# A nanobody against a bacterial response regulator

The target was a response regulator from the Terrabacteria group, possibly a single domain of the protein. The site combined a helix, a neighboring strand and nearby loops. Every structure here was computed, and each effect on binding came from calculation rather than experiment.

Target sequence: MKSGDFAGVPRGRSVALVSDDLMFASQLQAAMRRARGSFALVVGDAVPQVTTLFVDLNTDPARRLELVATLRTQRPFLEIIGFCHHADRELRRRALALGATRVVNNGALQRVALRLAGVQIGETS

Starting nanobody, the first lead: EVQLVESGGGLVQTGDSLRLSCAASGSRFPFLLMAWFRQAPGKQRELVARVNNKGSAKYADFAKVRFTISRDTAKQTVYLQMSSLRPEDTAVYYCAVFVGYLLYWGQGTQVTVSS

Numbering is sequential along each chain, not by an antibody scheme.

## CDR3 and the target's strand and helix

The first variant put leucine in place of the binder's Gly100 and arginine in place of Leu102, and predicted binding was much weaker. Gly100 had made no steady contact, while Leu102 had rested against the target's Gln29. The variant could not be placed reliably, leaving the cause unclear.

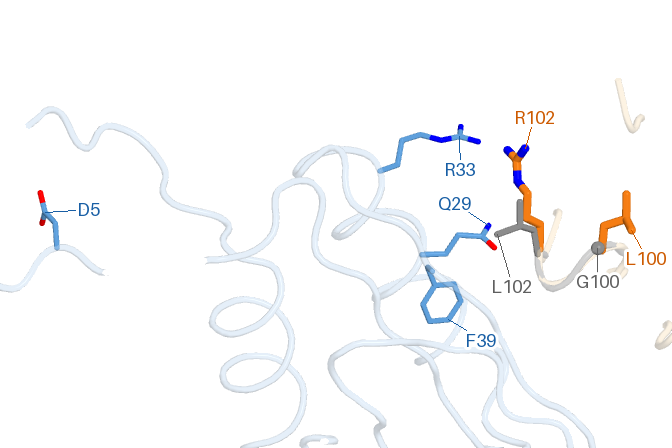
Leu100 and Arg102 near target Gln29 and Phe39, with old side chains gray, new ones orange and target residues blue. The close-ups each come from a single predicted structure, whose polar contacts are dashed; only those that persist from model to model count as bonds in the text.

Tryptophan in place of Phe29, with aspartate in place of Phe98, was predicted to destabilize the complex greatly. Phe29, in CDR1, had no lasting contact, but Phe98 had covered the target's Leu41 and Val43. No dependable model emerged, though a charge would plausibly suit that greasy patch poorly.

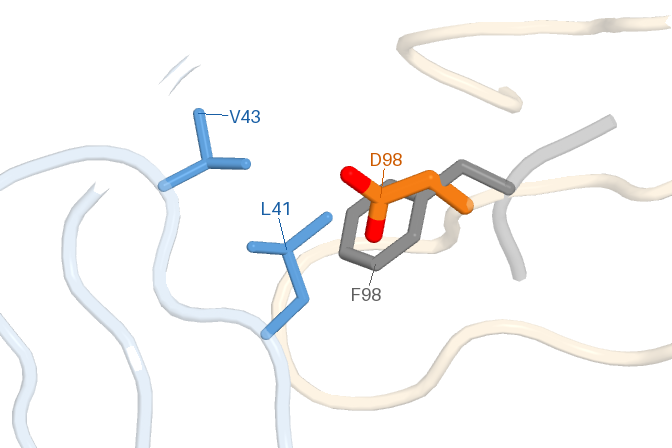
Aspartate in place of Phe98, by target Leu41 and Val43.

Glycine in place of Tyr101, on its own, sharply reduced predicted binding. The tyrosine had packed against the target's Ala40 and Pro48 and formed a backbone-to-backbone hydrogen bond with Leu41. Glycine can make that bond too, so lost packing or added flexibility may explain why the binding mode became uncertain.

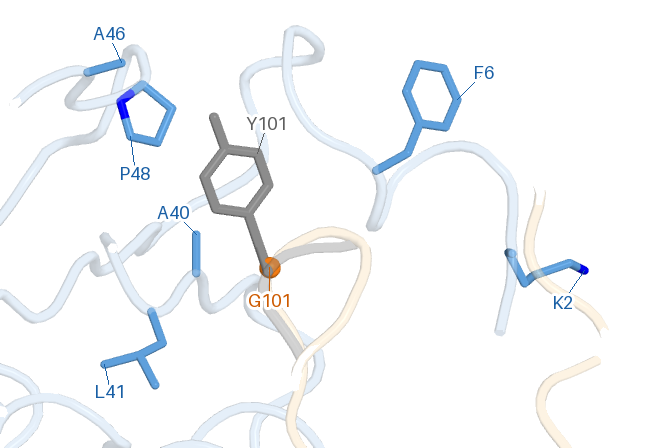
Glycine in place of Tyr101, by target Ala40, Leu41 and Pro48.

With leucine in place of Gly100 and glutamine in place of Tyr101, the nanobody was expected to be a weaker binder. Its position was uncertain, but glutamine has no ring to lay against the target's Ala40 and Pro48.

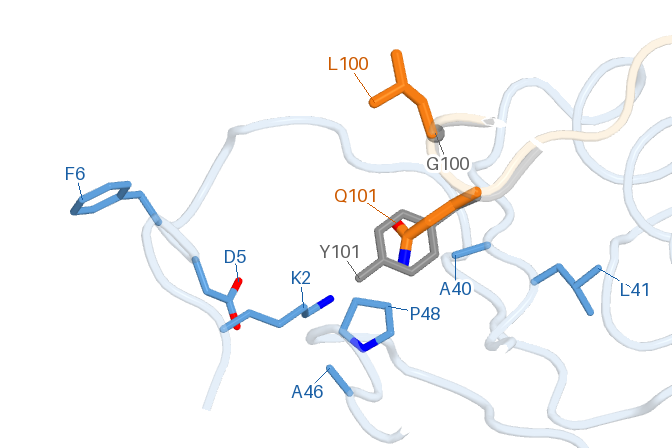
Leu100 and Gln101 near target Ala40 and Pro48.

Aspartate in place of Gly100 and arginine in place of Tyr101 were also predicted to impair binding. This brought two charges to a stretch of loop that had met nonpolar target side chains, although no firm model showed where they went.

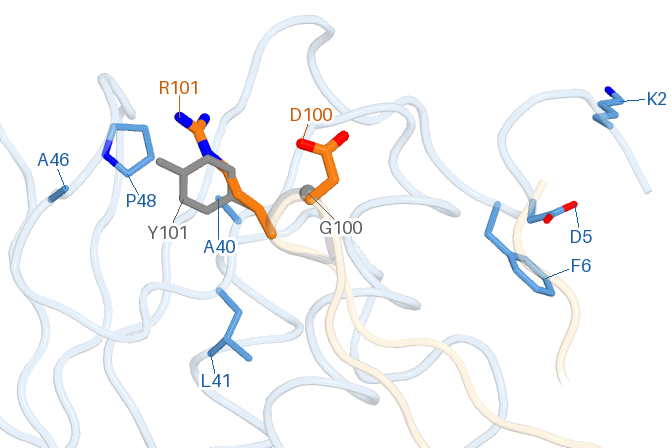
Asp100 and Arg101 near target Ala40 and Pro48.

Phenylalanine in place of Gly100, with arginine in place of Leu103, made predicted binding far weaker. Leu103 had nestled among the target's Leu22, Ala25, Ser26 and Leu41, its backbone hydrogen-bonded to Gln29. The new arrangement was unresolved, but a long, charged side chain seemed a poor match for that hollow.

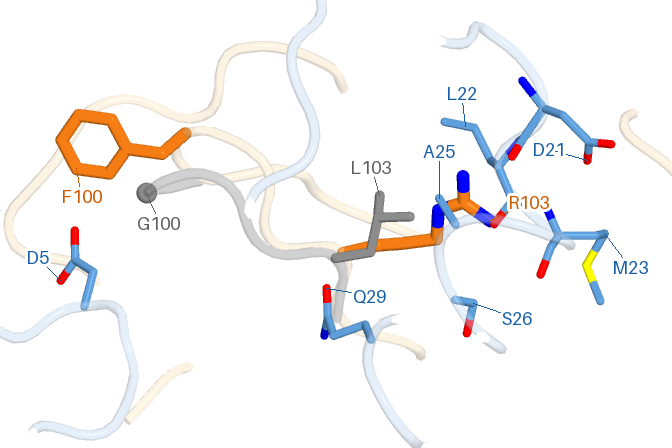
Phe100 and Arg103, laid onto the earlier design's pose, near target Leu22, Ala25 and Ser26.

Serine in place of Gly100 and glutamate in place of Tyr101 were predicted to impair binding severely. No trustworthy complex resulted, and losing the ring from the target's Ala40 and Pro48 was again a plausible cause. Gly100 was never mutated alone, so its own role remained unknown.

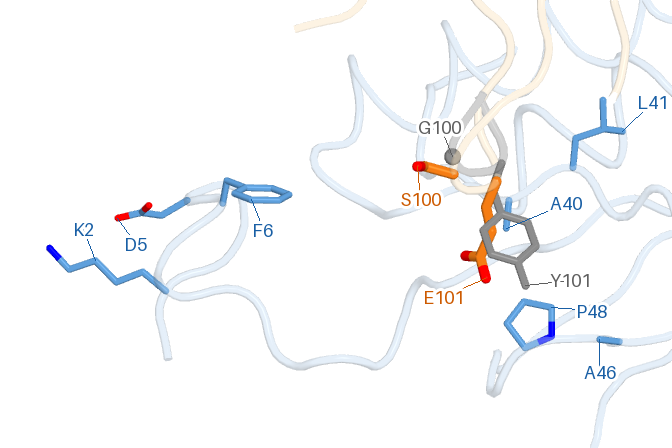
Ser100 and Glu101 near target Ala40 and Pro48.

## CDR1 at the rim

Tyrosine in place of Phe29 and glutamate in place of Leu32 improved predicted binding, and this variant became the current lead. Neither position touched the target steadily before or after, so their contacts did not explain the gain. Elsewhere in the new model, the binder's Arg50 formed a salt bridge with the target's Asp20, and Leu102 also reached the target's Phe39.

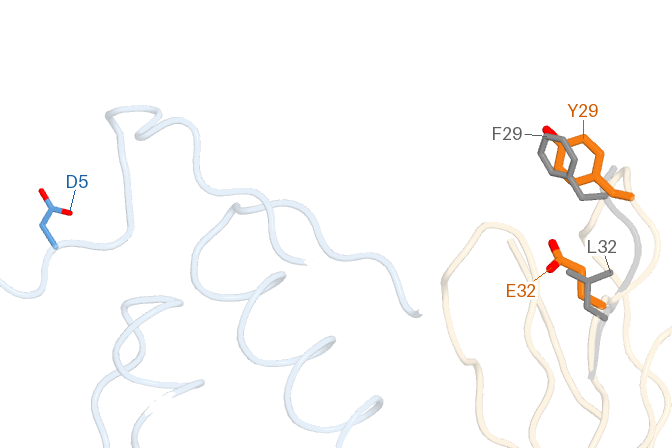
Tyr29 and Glu32, shown with target Asp5.

## The CDR3 contact face and CDR2

Tryptophan in place of Tyr101 and phenylalanine in place of Leu103 left predicted binding far below that of the current lead. The original residues had both fitted around the target's Leu41. Larger rings may have crowded this region, though the model was too uncertain to show it.

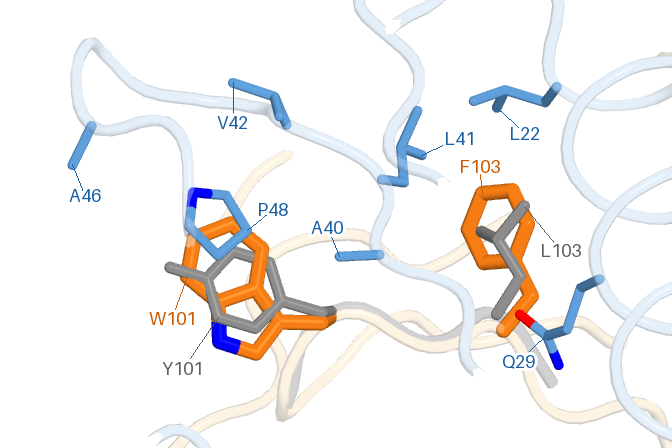
Trp101 and Phe103 near target Leu22, Leu41 and Pro48.

A variant with tyrosine in place of Phe98 and arginine in place of Leu102 was expected to be a much weaker binder. It added a hydroxyl where Phe98 had met the target's Leu41 and Val43, and a charge where Leu102 had met Gln29 and Phe39. Either could have disturbed packing, and no reliable structure was obtained.

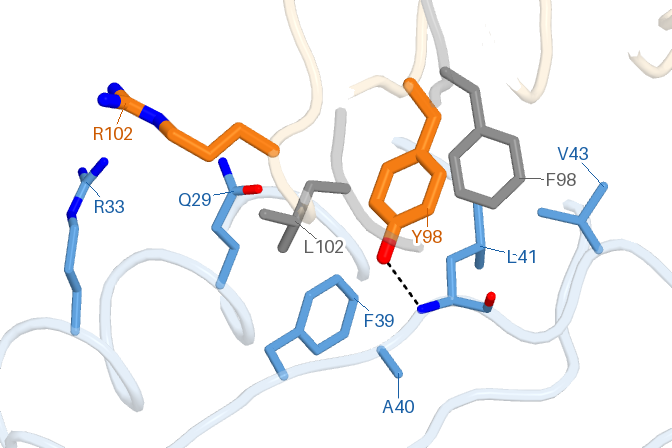
Tyr98 and Arg102 near target Gln29, Phe39, Leu41 and Val43.

Asparagine in place of Arg50, with isoleucine in place of Tyr101, was predicted to destabilize the complex substantially. Neutral asparagine cannot replace the CDR2 salt bridge to the target's Asp20, and isoleucine lacks the ring that had lain on Pro48. The uncertain model could not separate these costs.

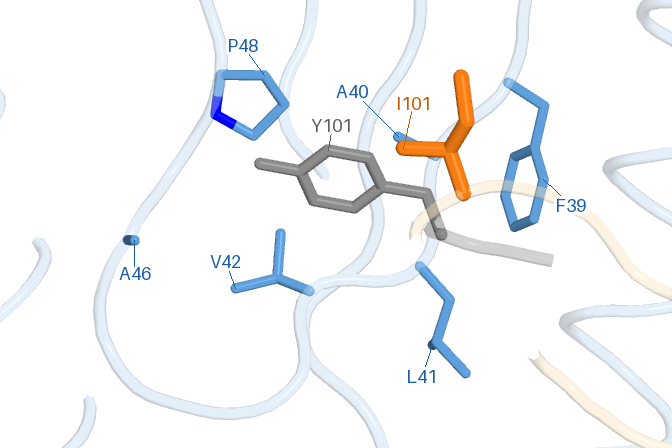
Isoleucine in place of Tyr101, by target Ala40, Leu41 and Pro48.

Predicted binding fell steeply with threonine in place of Leu102 and asparagine in place of Leu103. The leucines had together spanned the target from Leu22 and Gln29 on the helix to Phe39 and Leu41 on the strand. More polar replacements probably filled this space poorly, and the variant found no convincing fit.

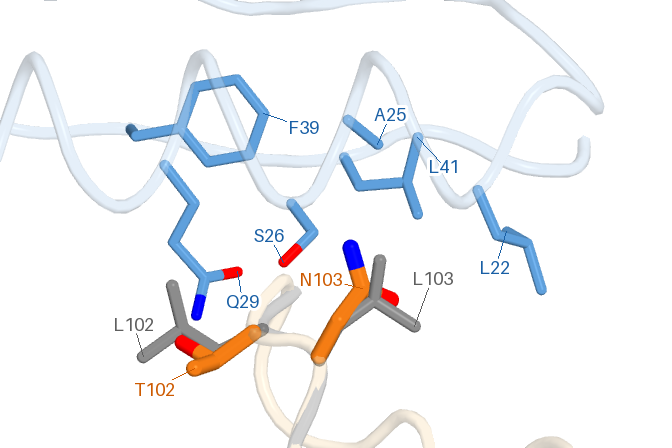
Thr102 and Asn103, laid onto the earlier design's pose, near target Leu22, Gln29, Phe39 and Leu41.

Glutamine in place of both Tyr101 and Leu102 reduced predicted binding. Gln101 kept the backbone bond to the target's Leu41 and the contact with Ala40, but lost Pro48. Gln102 still touched Gln29 and traded packing on Phe39 for a hydrogen bond to its backbone. The new bond apparently did not repay the lost nonpolar contact.

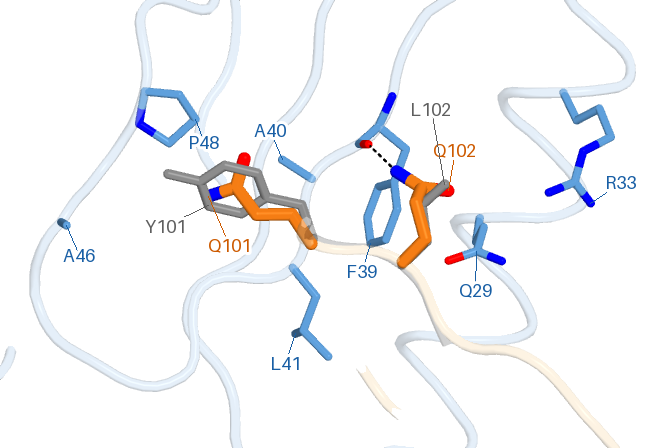
Gln101 and Gln102 near target Gln29, Phe39, Ala40 and Pro48.

Asparagine in place of Leu103, now alone, gave much weaker predicted binding. Asparagine is not far from leucine in size, so its polarity was the likelier problem beside the target's Leu22, Ala25 and Leu41. Although its pose was unreliable, this variant showed that the position mattered by itself in the predictions.

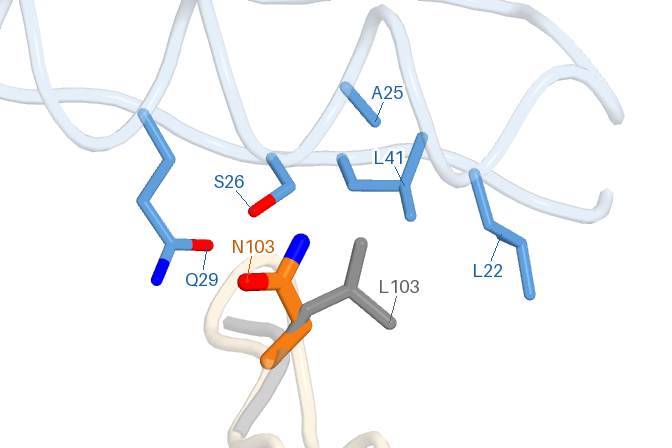
Asparagine in place of Leu103, laid onto the earlier design's pose, by target Leu22, Ala25 and Leu41.

Leucine in place of Phe98 and methionine in place of Leu102 were predicted to stabilize the complex, and the pair was carried forward. Leu98 kept both contacts with the target's Leu41 and Val43, while Met102 kept Gln29 but lost Phe39. Both positions stayed hydrophobic, but the contacts offered no obvious reason for the gain.

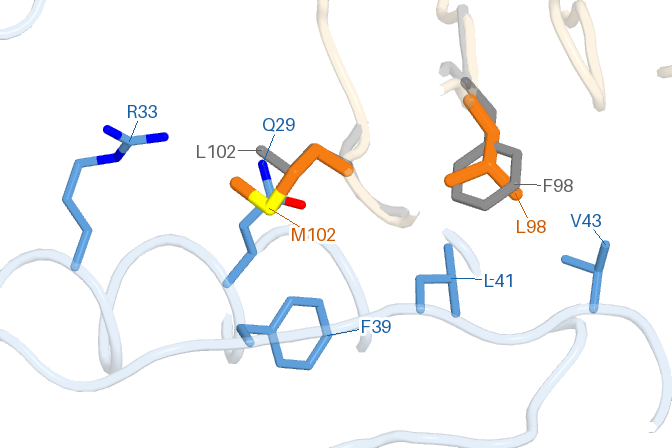
Leu98 and Met102 near target Gln29, Phe39, Leu41 and Val43.

Restoring leucine in place of Met102 made predicted binding stronger than in that lead, and the mutation was kept. Leucine regained the target's Phe39 while holding Gln29, which probably explained the improvement. The reversal also isolated Leu98 as a predicted gain over phenylalanine, perhaps because a smaller side chain fitted Leu41 and Val43 more comfortably.

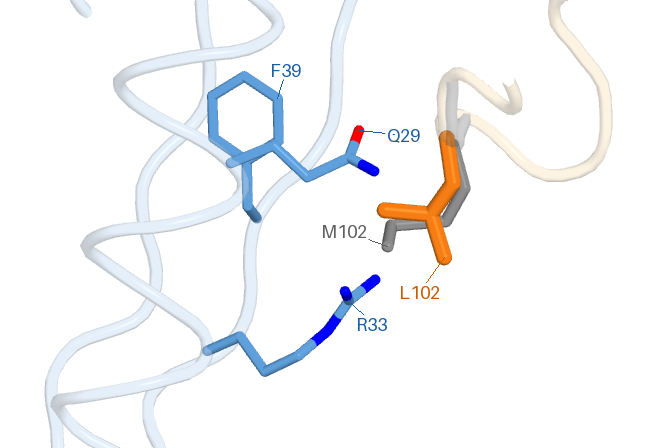
Leucine in place of Met102, by target Gln29 and Phe39.

## The whole interface

That last variant was the best overall, and was expected to be a far stronger binder than the start. It carried three mutations, to Tyr29, Glu32 and Leu98.

Final nanobody: EVQLVESGGGLVQTGDSLRLSCAASGSRYPFELMAWFRQAPGKQRELVARVNNKGSAKYADFAKVRFTISRDTAKQTVYLQMSSLRPEDTAVYYCAVLVGYLLYWGQGTQVTVSS

In its confidently modelled interface, Glu32 touched the target's Val43. Tyr101 additionally packed on Val42 and hydrogen-bonded to the backbone of Ala46.

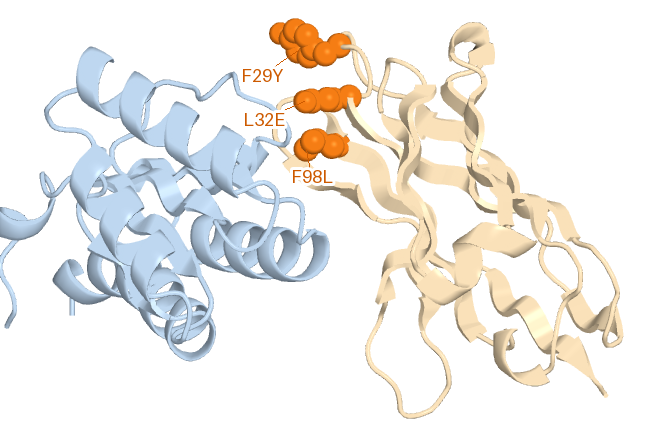
The final complex, with the target pale blue, the binder pale orange and side chains that differ from the start as orange spheres.

The predictions favored a largely hydrophobic CDR3 bridging the target's helix and strand. That meant leucine at binder position 103 between the target's Leu22 and Leu41, tyrosine at 101 over Ala40 and Pro48, leucine at 102 against Gln29 and Phe39, and leucine at 98 on Leu41 and Val43. Tyr29 and Glu32 were favored as a pair.

Around this core, the binder's Leu33, Phe37, Arg45 and Trp105 covered the target's Leu22, Met23 and Ser26, and Arg50 paired with Asp20, though none was tested alone. The predictions argued most directly against removing the side chain at 101 or making 103 polar. From paired mutations, they also disfavored charges or extra bulk along this face of CDR3.